How can a small protein hold on to a surface where charged, polar and oily side chains lie side by side? Covering oily groups is usually favorable, but a polar group that loses its water needs a new partner. That is the problem posed by a largely helical site on the target, 2-amino-4-hydroxy-6-hydroxymethyldihydropteridine pyrophosphokinase from Corallincola.

The target sequence is: MSSYYLCSIGSNIDPELHVEQVITELVTRFGRVTLSPFIYTDPVGIASQRRFLNALFWFNTAQPEGAVKAQFNALEKSHGRDRSDSERSVKDRTLDLDIIAVSATPQFEAPSESYLQPIVQSLFADQALPVGVEFAELNVAGLKLGNRATAVDLDPTTRHISISD

The starting minibinder, 64 residues long, is: ELTIELDEDGNFTFSMDGEVTLEQQYNGSILYYIEAEESEDASEELREKAYEAYIKVKEEYFNQ

Here is the predicted structure of the unmutated complex.
Amino acid sequence: MSSYYLCSIGSNIDPELHVEQVITELVTRFGRVTLSPFIYTDPVGIASQRRFLNALFWFNTAQPEGAVKAQFNALEKSHGRDRSDSERSVKDRTLDLDIIAVSATPQFEAPSESYLQPIVQSLFADQALPVGVEFAELNVAGLKLGNRATAVDLDPTTRHISISD
Amino acid sequence: ELTIELDEDGNFTFSMDGEVTLEQQYNGSILYYIEAEESEDASEELREKAYEAYIKVKEEYFNQ
């Protein structure tokens, strides 16, 4: 029996690097992953000091929630121990992975936070990002993504990552 | 089939029919590391060695 997992990605330390790497790692571990656009958000109350790069993603797996959470924890640990510049002394998030909802179908109770609504609408309602929403241009294994909802898959034979139609 | 072993020095040894590409090494090391972290039976020494070995392969892959 498998379940659908709606999850979030966040990072405010070298976010493009960590996000590009973790997309590869997620697809390698879970296979097909459907990603929202990746957008920048400002911290509330403190202008631009630690902008987050945020996205949502979902996938299907037979693994129970506890195992998915443990794998997310392992990935987060590996992103906190990467070779990094001098900023690693700052207590911030190189990578946050969270489970938001688990469902028997690829339909979810979506997050209600207003700053996430552009990517919720893009992911689930096929809407373009609103004018003025800043998105990331990411390169994942030679694949360009970040500006639109994108499904990414792993070929089980070749182990190559590709954008799925 | 890719076989992955962790040696006493904290390095992975990869083997399969044919050559093992760096991409295959990296992908395999992800799975090994995650399995070590998930295992209730894995020692802390094993988890630490798997983590360090995985980080070495990851750095090599992304620095090529």
């Amino acid at each position: 029996m498998s379940s659908y997992y709606l999850c979030s990605i966040g990072s405010n330390i070298d976010p493009e690097l960590h996000v590009e790497q973790v997309i590869t790692e997620l697809v390698t571990r879970f296979g097909r992953v459907t990603l929202s656009p990746f957008i920048y958000t400002d911290p509330v109350g403190i202008a631009s000091q630690r902008r987050f790069l945020n996205a949502l993603f979902w996938f299907n797996t037979a693994q129970p929630e506890g195992a998915v959470k443990a794998q997310f924890n392992a990935l987060e640990k590996s992103h906190g121990r990467d070779r990094s510049d001098s900023e690693r002394s700052v207590k911030d998030r190189t990578l946050d992975l969270d489970i938001i909802a688990v469902s028997a179908t690829p339909q979810f109770e979506a997050p209600s936070e207003s700053y996430l609504q552009p990517i919720v609408q893009s992911l689930f309602a096929d809407q373009a990002l609103p004018v003025g929403v800043e998105f990331a241009e990411l390169n994942v294994a030679g694949l360009k993504l970040g500006n639109r909802a994108t499904a990414v898959d792993l070929d089980p034979t070749t182990r190559h990552i590709s954008i799925s139609d | 089939e890719l076989t992955i072993e962790l040696d006493e020095d904290g390095n992975f040894t990869f083997s399969m029919d044919g050559e093992v590409t760096l991409e295959q090494q990296y992908n395999g090391s992800i799975l090994y590391y995650i399995e070590a972290e998930e295992s209730e039976d894995a020692s802390e020494e094993l988890r630490e060695k798997a983590y360090e070995a995985y980080i070495k392969v990851k750095e090599e892959y992304f620095n090529q």

Nothing here is measured in a laboratory; structures and binding effects alike are computed. Each variant is made from, and compared with, the best design so far, called the template.

What happens on changing asparagine 27 to glutamine, in the first helix of a binder that has no reliably modelled position on the target? The substitution is predicted to stabilize the complex greatly, and this variant becomes the template. Gln27 rests against target Thr28 and hydrogen-bonds to the backbone and side chain of target Arg159. Its extra methylene probably brings the amide within reach of those partners.

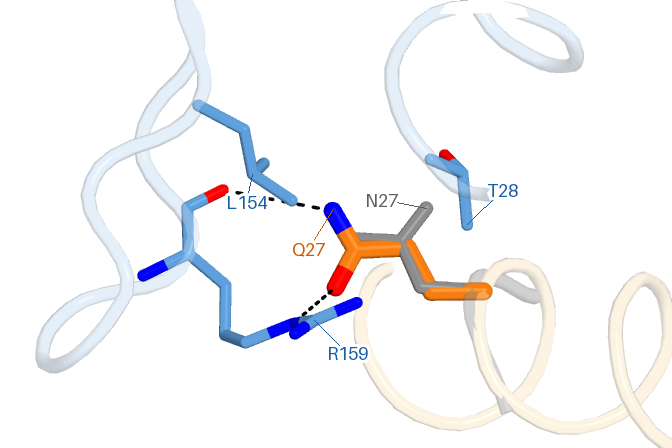
Asparagine 27 to glutamine, with the old side chain gray, the new one orange, and target Thr28, Leu154 and Arg159 blue. Here and below, any dashes link polar atoms that lie close in one sampled model; the description keeps to bonds found in a majority of the models.

Binder Glu37, on the same helix, lies against target Ala74 and Lys77 and forms a salt bridge with the lysine. What does changing glutamate 37 to aspartate do? It is predicted to destabilize the complex severely, so Glu37 stays. The binder no longer finds a definite placement. Since the charge is unchanged, the likely cause is shorter reach.

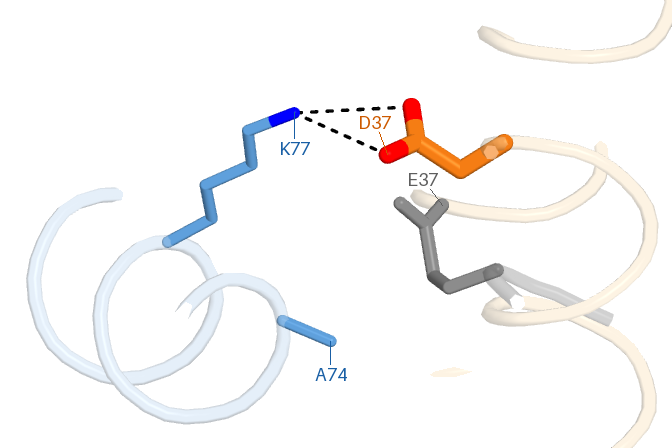
Glutamate 37 to aspartate, beside target Ala74 and Lys77.

In the binder's second helix, Lys58 pairs with target Glu25, touches target Gln21, and hydrogen-bonds to target Gln21 and His79. How does lysine 58 to methionine fare? Strong destabilization is predicted, with no trustworthy arrangement of the two proteins, and lysine is retained. Methionine is similar in size but lacks the charged amine, which probably leaves those polar partners unsatisfied.

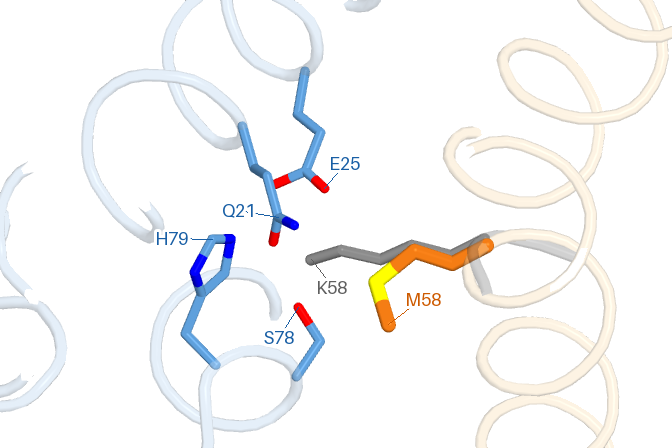
Lysine 58 to methionine, overlaid on the template's pose near target Gln21, Glu25, Ser78 and His79.

What about isoleucine 34 to leucine, where the first helix meets target Arg29, Gln71 and Leu75? This is predicted to stabilize the complex and is carried forward. Leu34 has the same neighbors, while binder Glu37 loses its packing against target Lys77. The contacts do not explain the gain, though leucine generally suits a helix better than isoleucine, which branches next to the backbone.

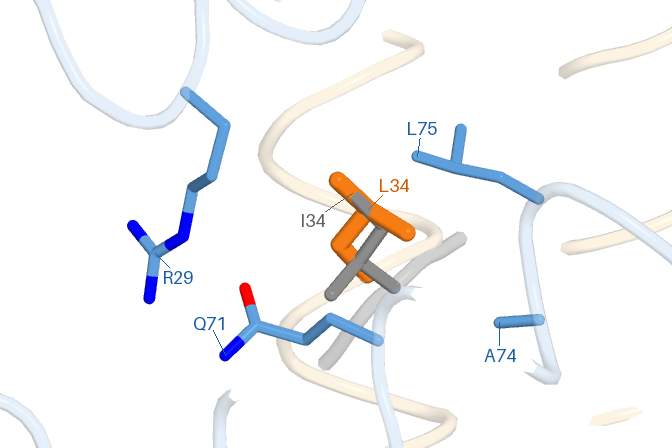
Isoleucine 34 to leucine, among target Arg29, Gln71, Ala74 and Leu75.

One turn away, binder Ile30 sits against target Glu25 and Thr28. What follows from changing isoleucine 30 to leucine? The complex is predicted to be stabilized, and Leu30 joins the template. It keeps the same partners, but its neighbors adjust. Binder Glu23 gains a hydrogen bond to target His160, and binder Gln27 regains one to target Arg159. Binder Tyr26 trades target Glu25 for Thr24, and binder Leu31 leaves target Thr28. The new shape may let the helix seat itself better.

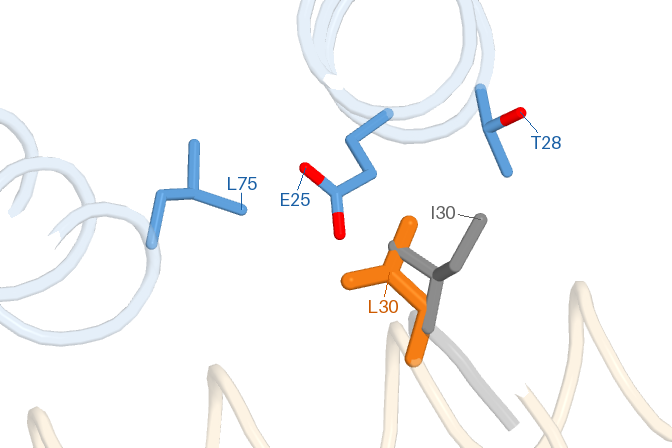
Isoleucine 30 to leucine, with target Glu25, Thr28 and Leu75.

How does the patch formed by target Arg29, Gln71 and Leu75 respond when its binder partner goes from leucine 34 to glutamine? The variant is predicted to destabilize the complex sharply and is discarded. No dependable binding mode remains. Although the patch includes polar residues, their carbon stems and target Leu75 probably suit a hydrocarbon better than an amide that must shed water.

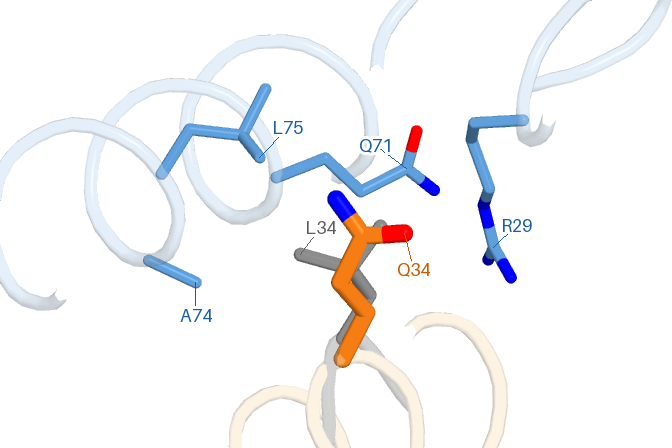
Leucine 34 to glutamine, facing target Arg29, Gln71, Ala74 and Leu75.

Binder Glu23, early in the first helix, hydrogen-bonds to target His160. What if its charge is reversed, by changing glutamate 23 to lysine? Predicted stability is about the same, and the template keeps glutamate. Lys23 bonds to the backbone of target Arg159 instead, so one polar contact may simply replace another.

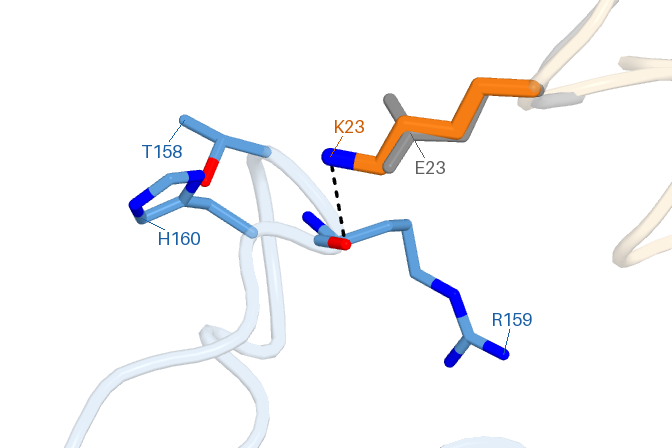
Glutamate 23 to lysine, near target Thr158, Arg159 and His160.

What comes of leucine 34 to valine, which shrinks the side chain touching target Arg29, Gln71 and Leu75 but keeps it nonpolar? It is predicted to destabilize the complex, so leucine remains. Val34 reaches only target Gln71, and binder Glu23 loses its bond to target His160. Valine seems too short to span the patch, though it costs less than polar glutamine.

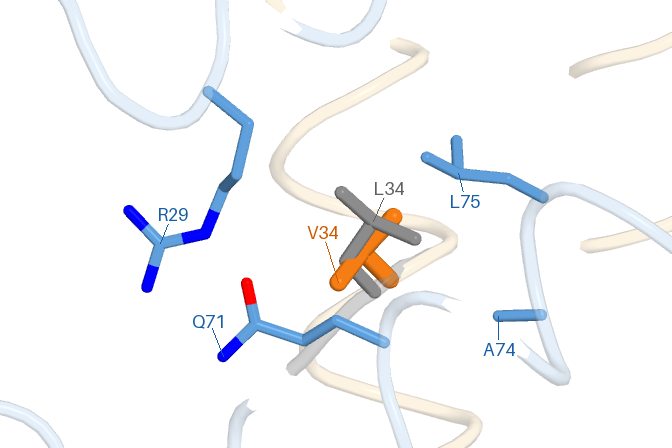
Leucine 34 to valine, with target Arg29, Gln71, Ala74 and Leu75.

What is the joint effect of glutamate 8 to aspartate in a loop, with tyrosine 51 to glutamate and glutamate 60 to lysine in the second helix? Of these binder residues, only Tyr51 steadily touches the target, at Lys77. Together the substitutions are predicted to stabilize the complex, and all three enter the template. Glu51 still lies along target Lys77 and adds a salt bridge, while Asp8 and Lys60 make no lasting target contact. The new charge pair is a plausible cause, but no variant isolates it.

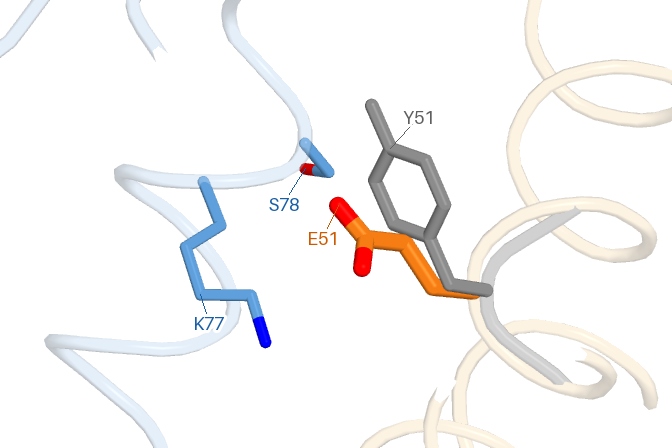
Tyrosine 51 to glutamate, beside target Lys77 and Ser78.

Near the binder's C terminus, Phe62 leans on target Gln21 and Thr24. Does adding a hydroxyl, by changing phenylalanine 62 to tyrosine, matter? The complex is predicted to be about as stable as before, and Phe62 stays. Tyr62 touches only target Gln21. Binder Lys58 gives up its bonds to target Ser78 for contact with Gln21, and binder Gln27 loses its bond to the side chain of target Arg159. These changes may roughly cancel.

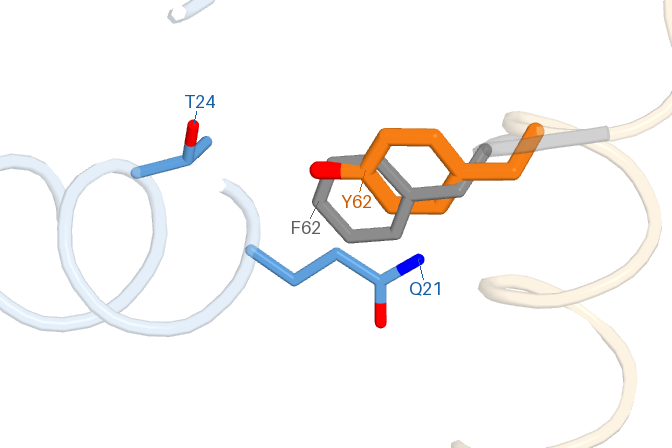
Phenylalanine 62 to tyrosine, next to target Gln21 and Thr24.

And glutamate 44 to aspartate, at a second-helix position with no persistent target contact? This leaves predicted stability essentially unchanged and is not adopted. Asp44 also has no regular partner on the target, which probably explains why its length matters little.

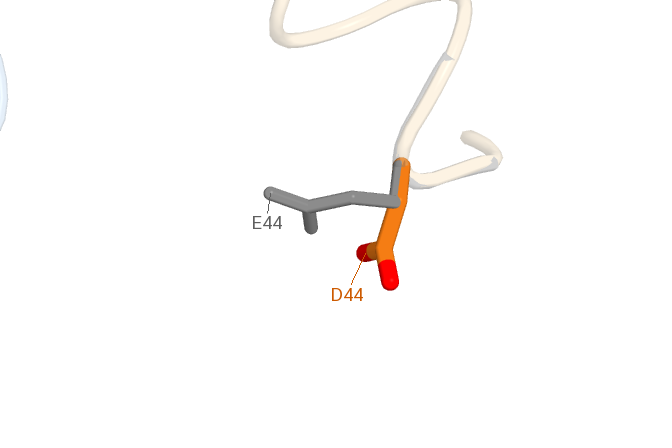
Glutamate 44 to aspartate, with no target residue close enough to draw.

Binder Leu34 covers target Arg29, Gln71 and Leu75; binder Tyr54 hydrogen-bonds to target Glu25 and rests on Ser78; binder Phe62 meets target Gln21 and Thr24. What results from combining leucine 34 to histidine, tyrosine 54 to histidine and phenylalanine 62 to aspartate? A large destabilization is predicted, and none is kept. The binder's placement becomes uncertain. Lost nonpolar surface is a reasonable explanation, consistent with glutamine at position 34, but the blame cannot be apportioned.

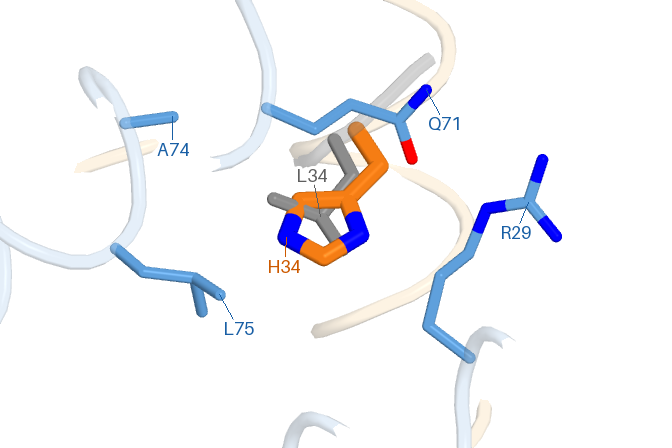
Leucine 34 to histidine, overlaid on the template's pose among target Arg29, Gln71, Ala74 and Leu75.

Binder Lys58 now pairs with target Glu25 and hydrogen-bonds to target Ser78 and His79. Where does lysine 58 to serine lead? It is predicted to destabilize the complex greatly, and the template stands. The binder adopts a different orientation, with Ser58 just grazing target Arg29. Taken with methionine, this suggests that neither length nor polarity alone is enough here.

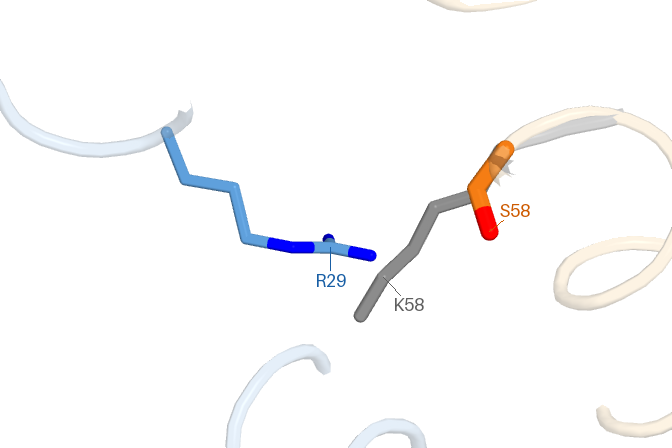
Lysine 58 to serine near target Arg29, with the old binder laid onto the new pose.

Binder Glu38, in the first helix, contacts target Ala67 and Gln71. What happens when glutamate 38 to glutamine removes its charge? The prediction shows no appreciable change in stability, so Glu38 remains. Gln38 touches the same residues, suggesting that this contact depends little on charge.

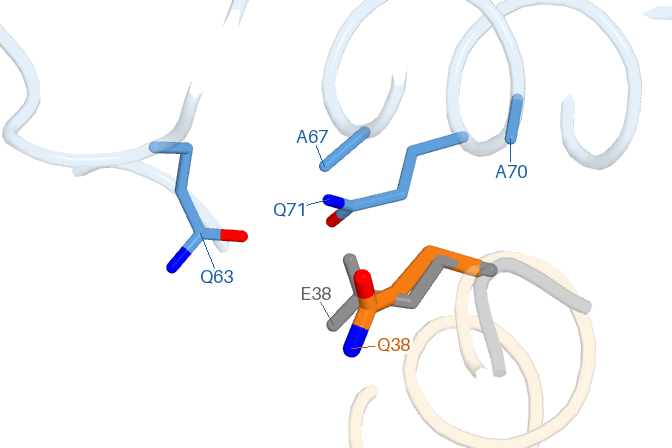
Glutamate 38 to glutamine, with target Gln63, Ala67, Ala70 and Gln71.

How do glutamate 37 to glutamine, lysine 58 to arginine and phenylalanine 62 to alanine behave together? The old residues engage, respectively, target Ala74 and Lys77; target Glu25, Ser78 and His79; and target Gln21 and Thr24. The combination is predicted to destabilize the complex strongly and is set aside. Arg58 preserves lysine's polar contacts, but Gln37 has no steady partner and Ala62 only brushes target Leu17 and Gln21. The binder shifts, making new contacts through its leucines while its Glu23 and Gln27 lose some of theirs. The missing charge at 37 and ring at 62 are likely causes, though neither is tested alone.

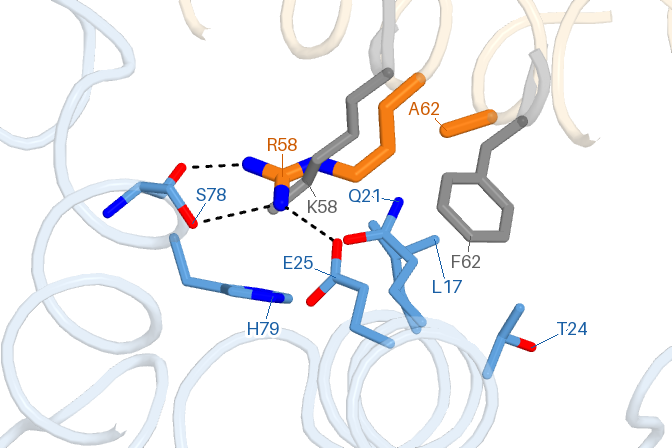
Lysine 58 to arginine and phenylalanine 62 to alanine, with target Leu17, Gln21, Thr24, Glu25, Ser78 and His79.

In the first helix, binder Tyr33 lies over target Ala74 and hydrogen-bonds to its backbone. What does tyrosine 33 to leucine bring? The complex is predicted to be heavily destabilized, with no clear docking position, so Tyr33 is kept. Leucine offers neither the flat ring nor the hydroxyl, and either loss could be responsible.

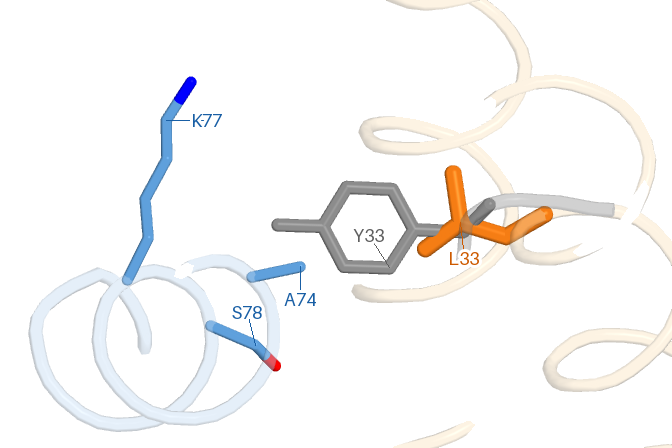
Tyrosine 33 to leucine, near target Ala74, Lys77 and Ser78.

What of tyrosine 26 to arginine, at a first-helix position that rests on target Thr24? This substitution is predicted to destabilize the complex severely and is dropped. No convincing bound arrangement emerges. A flexible, charged chain probably cannot replace the ring's broad packing surface, even with target Glu25 nearby.

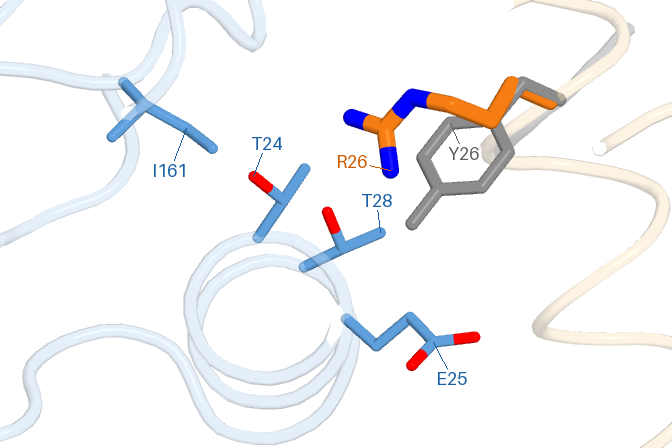
Tyrosine 26 to arginine, overlaid on the template's pose by target Thr24, Glu25, Thr28 and Ile161.

Binder Tyr26 touches target Thr24, binder Glu37 engages target Ala74 and Lys77, and binder Tyr54 meets target Glu25 and Ser78. What if one variant changes tyrosine 26 to serine, glutamate 37 to leucine and tyrosine 54 to lysine? Major destabilization is predicted, and the template is unchanged. The binder cannot be placed with confidence. Removing aromatic rings along with a salt bridge probably costs too much, although the individual effects are unresolved.

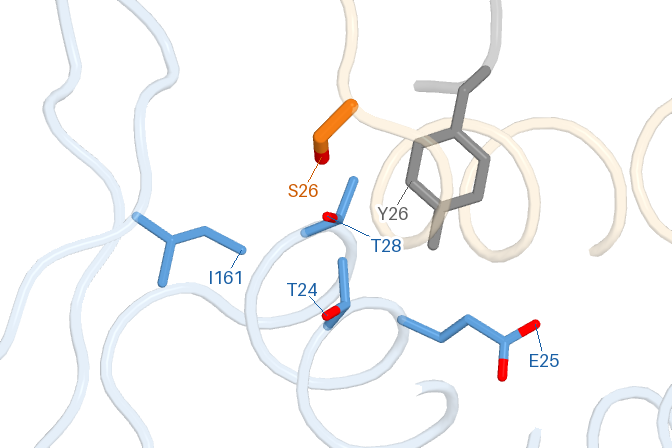
Tyrosine 26 to serine, overlaid on the template's pose by target Thr24, Glu25, Thr28 and Ile161.

The best design overall carries Asp8, Gln27, Leu30, Leu34, Glu51 and Lys60, and is predicted to form a far more stable complex than the starting binder, with a confidently modelled interface.

Its sequence is: ELTIELDDDGNFTFSMDGEVTLEQQYQGSLLYYLEAEESEDASEELREKAEEAYIKVKEKYFNQ

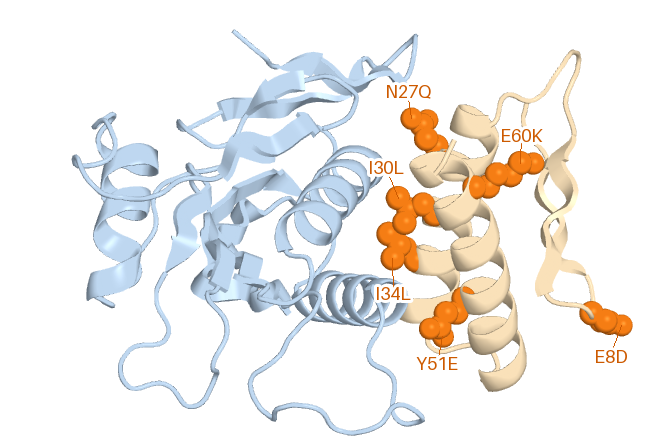
The whole final complex, with the target pale blue, the binder pale orange, and side chains that differ from the start as orange spheres.

What, then, does this target want from a binder? Along the first helix, the predictions favor glutamine at 27, reaching target Arg159, and leucines at 30 and 34, covering the surface around target Thr28, Arg29 and Leu75. They also favor tyrosines at 26 and 33, against target Thr24 and Ala74.

Around that packing, they favor charges on long side chains. Binder Glu37, probably helped by Glu51, pairs with target Lys77, and binder Lys58 ties together target Glu25, Ser78 and His79. Binder Tyr54 and an aromatic ring at 62 look worth keeping, although the evidence for their importance comes from combined substitutions. Binder positions 23, 38 and 44 tolerate the changes tried.

The predictions argue against a polar or undersized residue at 34, a shorter side chain at 27 or 37, an uncharged residue at 58, and giving up the tyrosines at 26 and 33. At this site, a single methylene can matter as much as a charge.